Student: The binder covers a patch of strands and flanking loops on the mycobacterial lipoprotein LppJ.

The target sequence is: MVVDRLHSTPADALDHPANPVSDDQSKAQVVQSAQNIVTATGLQVSSAGYSLMSCKDRDDPPYQGSIYLTFSVPPAATADTYITRIAATLTGDGWAEGLPPNNHAFAKTLTRDGITAIVYRHDDEPRLGVLRVYGQCRNMNDHRRDATAWTDITDQFAATH

The starting minibinder, our first reference, is: MEEIIEYFKERMGTMDRAEFRQAMRKYFYRNRKYFRENYSEEDMQQLIKRIIYAYADLKGLTPREEQDDVFYMIDFYNRYIKTPQ

Predicted complex (target, then binder):
């Protein structure tokens, strides 16, 4: 039985999430997931940044937590080989592999509990990889007028290097 | 700030995404002393966002693509512009 909602679109579903979360919960969701990924894979973190990201537009709720983290590729590995091993480690840790992003060749997309992780080569630094982590689109707090700042959160991973 | 945004807007139409990223890196790096002396971190984030949003509007980038570019340039700023190398 298909439940039809004549007015249901992806944008409409985004406007009415079932269980809204706070700014702190949005951040914790992706920071904890990224920390778990780093622990499971042993990534040598070079930098990490956090921001809330609109799931619709640049400014409109709902928001998701969003992390951009760079890591060092070991000298003995190619980036592509290393990224493949990262993905294999994560699938062994309960992540499901999915479709790659359309703008990153050889990227690996993984999901777990509504959290999306994307691992790919840095576009310009051949010895760096990138981990993006996206949270659930459940944050309905209105940030249209108080601009969500990108913050450096590298120190939340500094114990790993 | 408006003059810098207009500089990029006048040139970005002929650039693919890789060329655009390179143009931003070169511009900010060449002028890094000026930016360190005259722009706060907040100013830099707003400048970066406004340039990239203009490019995204022109080229039809997805929200993830534009946010990837914003994160990429903020990371570049933090590594090479904010503090002397």
């Amino acid at each position: 039985m298909v439940v039809d909602r004549l007015h249901s679109t992806p944008a409409d579903a985004l406007d009415h999430p079932a269980n809204p979360v706070s700014d702190d919960q949005s951040k914790a969701q992706v920071v904890q997931s990224a920390q778990n990924i780093v622990t499971a894979t042993g990534l040598q973190v070079s930098s990490a940044g956090y921001s809330l990201m609109s799931c619709k537009d640049r400014d409109d709720p709902p928001y998701q937590g969003s992390i951009y983290l760079t890591f060092s590729v070991p000298p003995a590995a190619t980036a592509d080989t290393y990224i493949t091993r990262i993905a294999a480690t994560l699938t062994g840790d309960g992540w499901a592999e999915g479709l790659p992003p359309n703008n990153h060749a050889f990227a690996k997309t993984l999901t777990r509990d509504g959290i999306t992780a994307i691992v790919y080569r840095h576009d310009d630094e051949p010895r760096l990889g990138v981990l993006r982590v996206y949270g659930q689109c459940r944050n309905m707090n209105d940030h249209r007028r108080d601009a969500t700042a990108w913050t450096d959160i590298t120190d939340q991973f500094a114990a790993t290097h | 700030m408006e003059e810098i945004i207009e500089y990029f807007k006048e040139r970005m139409g002929t650039m693919d995404r890789a060329e655009f990223r390179q143009a931003m890196r070169k511009y900010f790096y060449r002028n890094r002393k000026y930016f360190r002396e005259n722009y706060s971190e907040e100013d830099m984030q707003q400048l970066i966002k406004r340039i990239i949003y203009a490019y995204a509007d022109l080229k039809g980038l997805t929200p993830r693509e534009e946010q990837d570019d914003v994160f990429y340039m903020i990371d570049f700023y933090n590594r090479y512009i904010k503090t002397p190398q």

Tutor: Every structure and binding change we discuss is computed by a model, and none is measured.

Student: The first candidate is Q45→V + D68→Q. In helix 3, Q45 rests on target W150 and hydrogen-bonds to its backbone. In helix 4, D68 salt-bridges target R132 and bonds to target H104 and Y134. Is this bad news?

Tutor: Yes, predicted binding suffers badly, and no reliable pose emerges. Losing the salt bridge may matter, but either edit could be responsible.

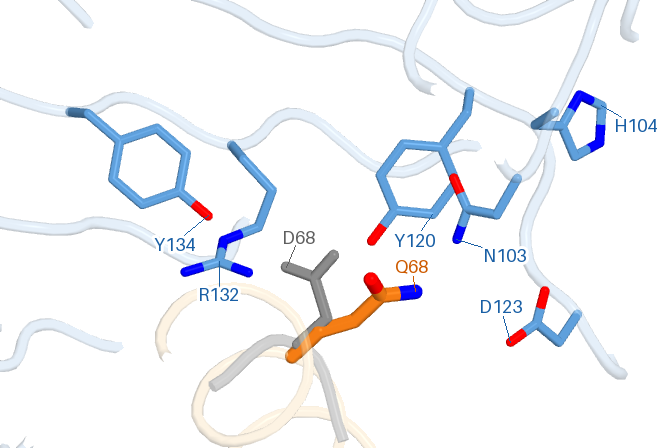
D68→Q near target H104, R132 and Y134, with the old side chain gray, the new one orange and target residues blue. Each close-up shows one of several predicted models, with close polar atoms joined by dashes; the text counts only contacts that most of the models share.

Student: R79, in helix 4, hydrogen-bonds to target S46, S47 and T70. Does R79→P reduce predicted affinity?

Tutor: Yes, it seems to decrease. Proline makes no lasting contact, the pose shifts, and binder Q45 leaves target W150. Proline may distort the helix.

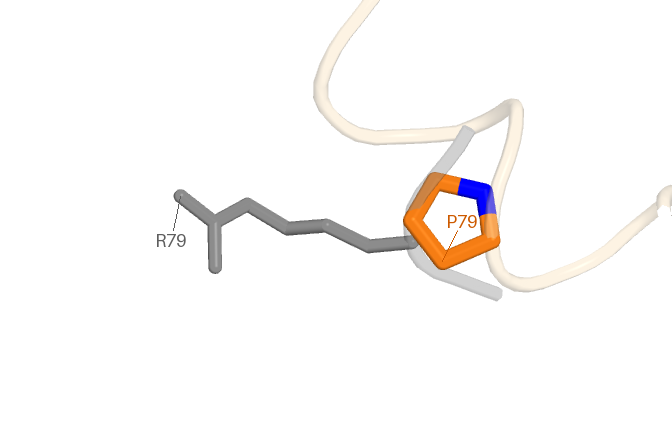
R79→P, with the old binder laid onto the new pose.

Student: Is modelled binding better with R79→V, which removes the same bonding groups?

Tutor: No, about the same, so R79 stays. Valine only grazes target S47, but binder Q22 gains a bond to target D124 and binder R25 a salt bridge to target E125, perhaps compensating.

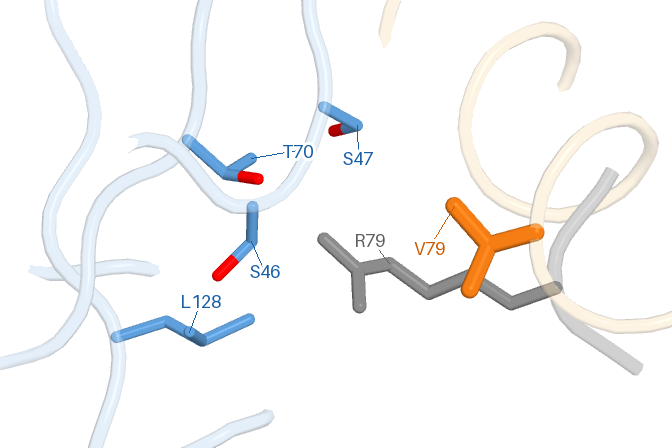
R79→V near target S46, S47 and T70.

Student: R25, in helix 2, salt-bridges target D124. F71, in helix 4, nestles among target S51, S66, Y68, R132 and W150. Does R25→H + F71→Y hurt?

Tutor: Yes, expected binding falls sharply. With no dependable pose, the contacts cannot say why.

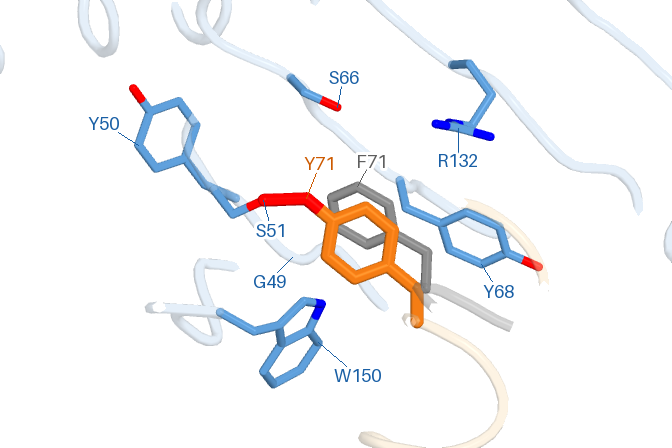
F71→Y among target S51, Y68, R132 and W150.

Student: T14, in helix 1, has no stable target contact, and A56, in helix 3, brushes target R58. Does T14→D + A56→S lower computed affinity?

Tutor: No, it seems to increase, and this candidate becomes the reference. Both positions keep their contact patterns, leaving the gain unexplained.

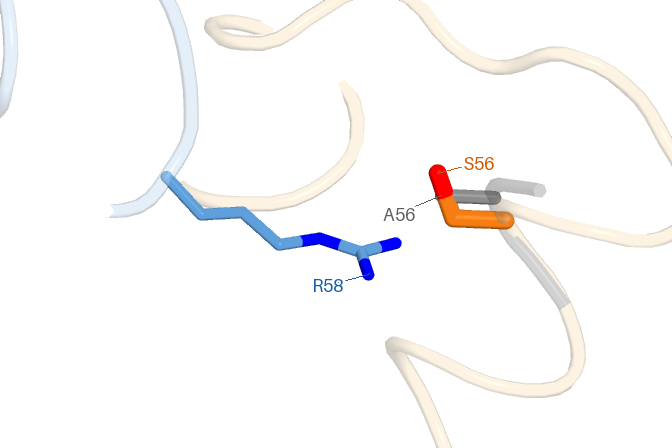
A56→S beside target R58.

Student: E66, in helix 4, salt-bridges target R58, while F71 lies against target Y68 and W150. Does E66→Y + F71→T improve things?

Tutor: No, predicted binding is worse. The binder docks differently, with its tyrosine unengaged and its threonine meeting target P101 and the backbone of target N102. Losing both a charge pair and a ring probably undermines the original placement.

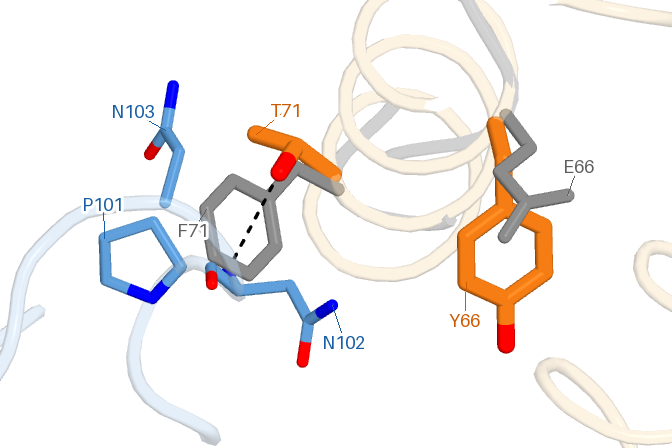
E66→Y + F71→T with target P101, N102 and N103, the old binder laid onto the new pose.

Student: Q67, in helix 4, leans on target M53. Is Q67→I bad news?

Tutor: Yes, modelled binding suffers. Isoleucine keeps that contact, but binder D68 loses its bond to target H104. A branched, nonpolar side chain may fit this partly polar spot poorly.

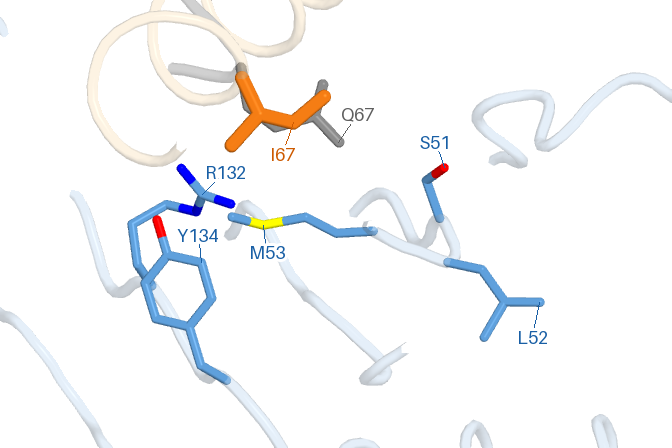
Q67→I near target M53, R132 and Y134.

Student: R79 bonds to three target hydroxyls, and its helix neighbour Y80 to target E125. Does R79→L + Y80→R reduce predicted affinity?

Tutor: Yes, it seems to drop steeply. Neither new residue holds a contact, and binder D68 loses target H104. Since valine is tolerated at 79, suspicion falls on Y80→R, though this pair cannot settle it.

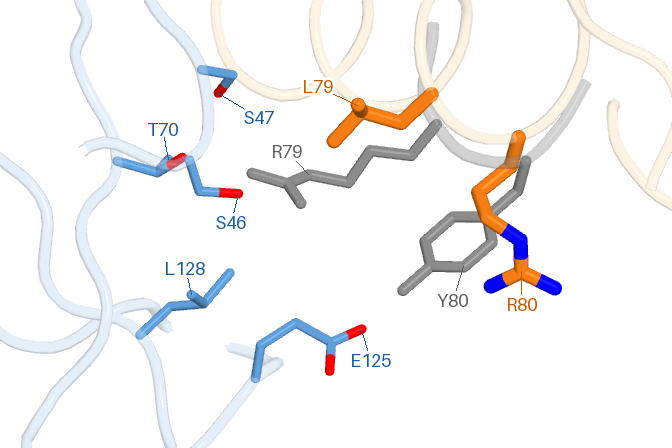
R79→L + Y80→R near target S46, S47, T70 and E125.

Student: Y80→F removes only the hydroxyl that bonds to target E125. Is computed binding better?

Tutor: No, far worse. Phenylalanine has no steady partner and binder R79 loses target S46, although binder K49 gains a bond to target T148. The hydroxyl likely secures this end of the helix.

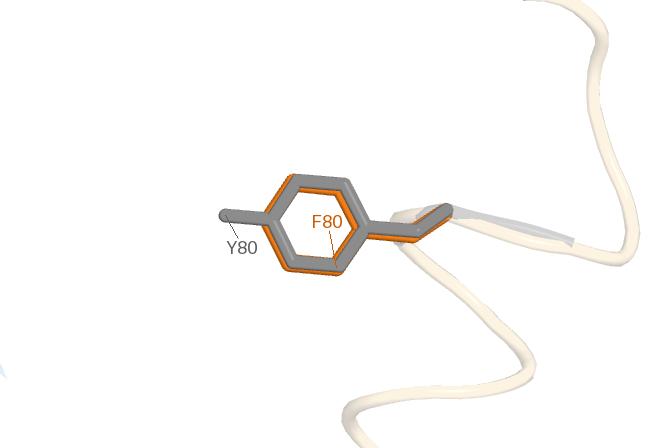
Y80→F, with the old binder laid onto the new pose.

Student: Q22, in helix 2, just skims target D124. Does Q22→E do harm?

Tutor: Yes, predicted binding suffers greatly. Glutamate makes no lasting contact; repulsion from the target's acidic D123, D124 and E125 is a plausible cause.

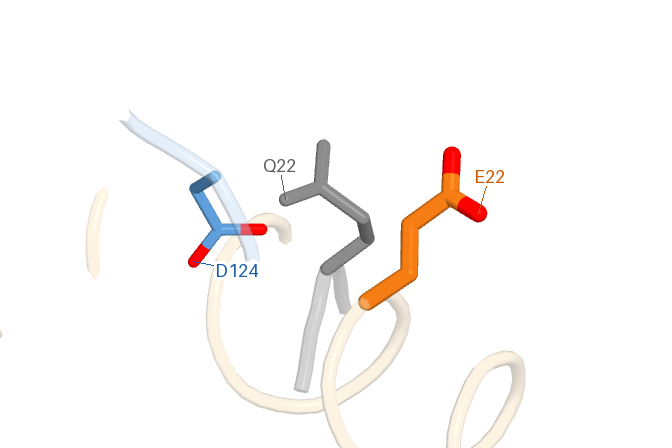
Q22→E beside target D124.

Student: D75, in helix 4, hydrogen-bonds to target S47 and rests on target Y68. Does D75→N lower expected affinity?

Tutor: Yes, apparently by a lot. Asparagine keeps the packing but loses the bond. Binder R79 also loses target S46 and S47, and binder D68 loses target H104, suggesting that the carboxylate organizes a wider network.

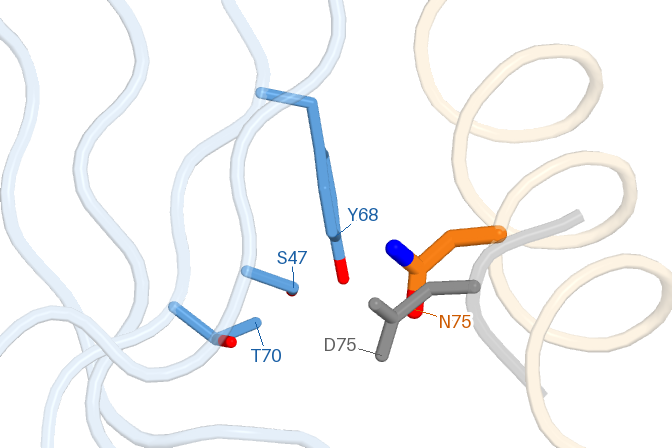
D75→N near target S47, Y68 and T70.

Student: R64, in helix 4, lies against target M53 and Y134, and E66 pairs with target R58. Does R64→K + E66→Q help?

Tutor: No, modelled binding is much worse. The pose changes and neither replacement engages the target. Even these conservative swaps may remove shape and charge that position the helix.

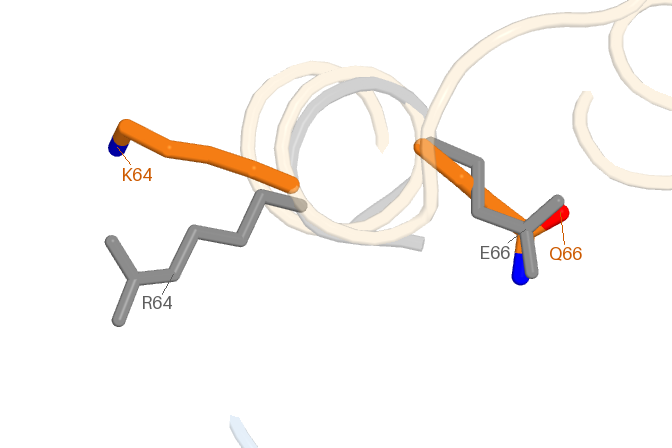
R64→K + E66→Q, with the old binder laid onto the new pose.

Student: The reference's S56 lightly touches target R58. Is S56→Y bad news?

Tutor: Yes, predicted binding weakens. Tyrosine touches that arginine just as lightly, so the contacts offer no explanation.

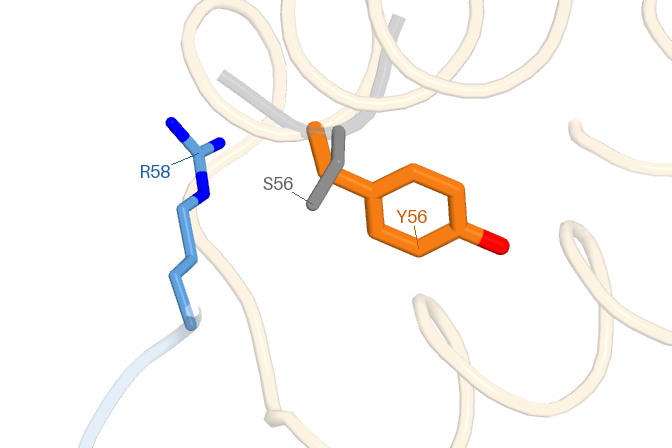
S56→Y beside target R58.

Student: R21, in helix 2, salt-bridges target D123, and R64 covers target M53 and Y134. Does R21→A + R64→K reduce computed affinity?

Tutor: Yes, it seems to plunge. In a different pose, alanine grazes target D57 and lysine finds no stable partner. Both candidates with R64→K change pose, which implicates that edit without isolating it.

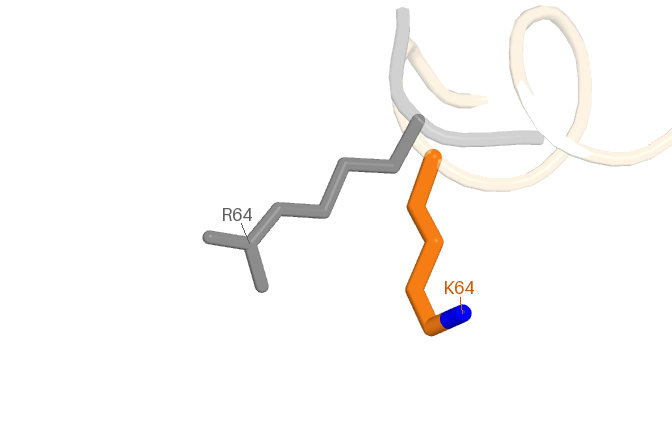
R64→K, with the old binder laid onto the new pose.

Student: Back to E66, paired with target R58, and F71, seated by target Y68 and W150. Is predicted binding better with E66→Y + F71→W?

Tutor: No, far worse. Tryptophan keeps the seat and bonds to the backbone of target A149, but binder positions 53, 57 and 66 all lose target R58. That loss probably outweighs the new bond.

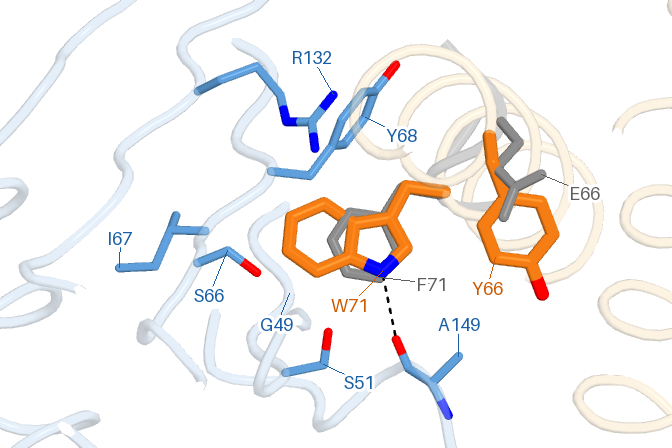
E66→Y + F71→W with target S51, Y68, R132 and A149.

Student: R17, in helix 2, brushes target N103, and F71 has that same seat. Does R17→P + F71→Y hurt?

Tutor: Yes, expected binding suffers. Proline has no lasting contact, while tyrosine keeps the packing and adds hydrogen bonds to target S51. Helix strain from proline or the cost of burying a hydroxyl could be responsible.

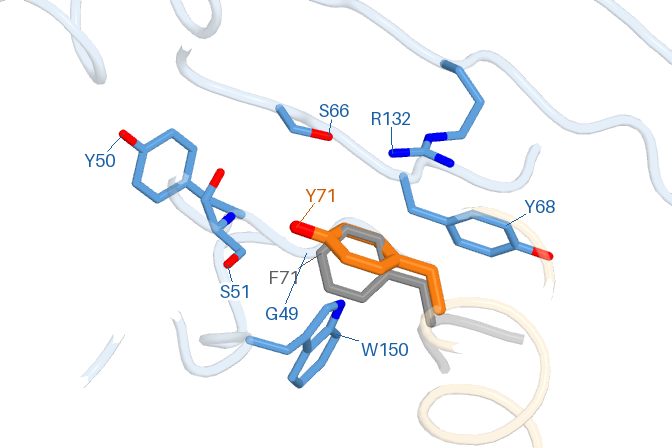
F71→Y among target S51, Y68, R132 and W150.

Student: R17→E reverses the charge at that glancing contact with target N103. Does it reduce predicted affinity?

Tutor: No, it seems to increase, making this the reference. Glutamate has no steady contact itself, but binder Q45 gains a bond to the backbone of target A149, and binder Q67 gains bonds to target S66 and R132. Binder N78 loses target W150. The benefit may be indirect, through subtly different seating.

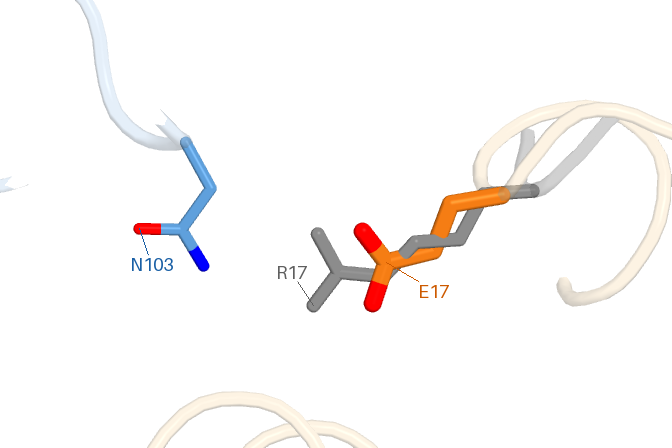
R17→E near target N103.

Student: Q45 now bonds to the backbone of target A149 and W150, and D75 to target S47. Is modelled binding better with Q45→I + D75→M?

Tutor: No, much worse. Both replacements touch target W150, and methionine also meets target A48, G49 and Y68, but those hydrogen bonds vanish and other contacts rearrange. Greasy packing seems a poor substitute here.

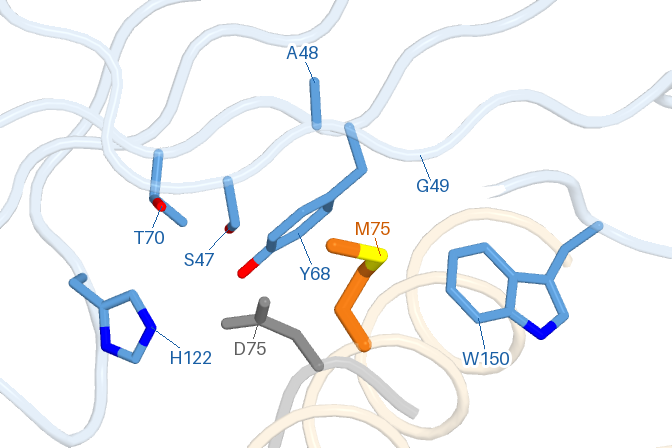
D75→M near target S47, A48, G49, Y68 and W150.

Student: Which design comes out best overall?

Tutor: The one carrying T14→D + R17→E + A56→S, predicted to bind far better than the start, with a confidently modelled interface.

Its sequence is: MEEIIEYFKERMGDMDEAEFRQAMRKYFYRNRKYFRENYSEEDMQQLIKRIIYAYSDLKGLTPREEQDDVFYMIDFYNRYIKTPQ

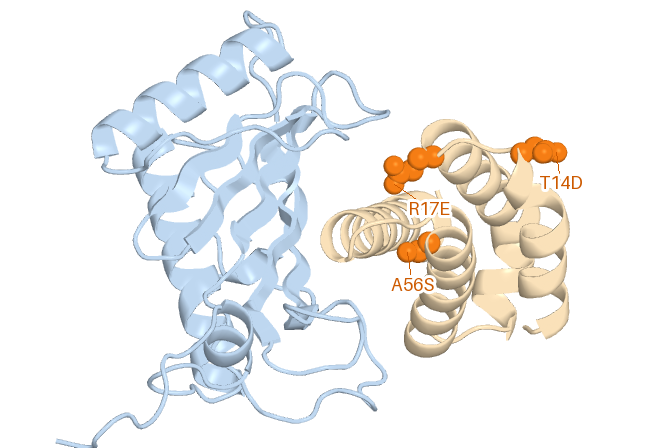
The final complex, with the target pale blue, the binder pale orange and side chains that differ from the start as orange spheres.

Student: So what does this target want from a binder?

Tutor: The predictions favor helix 4 lying across the strands, with a phenylalanine ring at 71 against target Y68, R132 and W150. Around it they favor polar partners: D68 for target R132, Q67 for target S66 and R132, D75 for target S47, and Y80's hydroxyl for target E125. Binder R64 covers target M53 and Y134.

At the loops, they favor binder R21 and R25 facing target D123 and D124, binder D57 and E66 around target R58, and binder Q45 bonding to the backbone at target W150. Glutamate is preferred to arginine at binder position 17, and position 79 tolerates valine. Single edits support Q67, D75 and Y80; the other pairings rest on combined edits or modelled contacts alone.

The predictions disfavor an acid at binder position 22, proline at 79, tyrosine at 56, and stripping the polar groups or charge from 67, 75 or 80.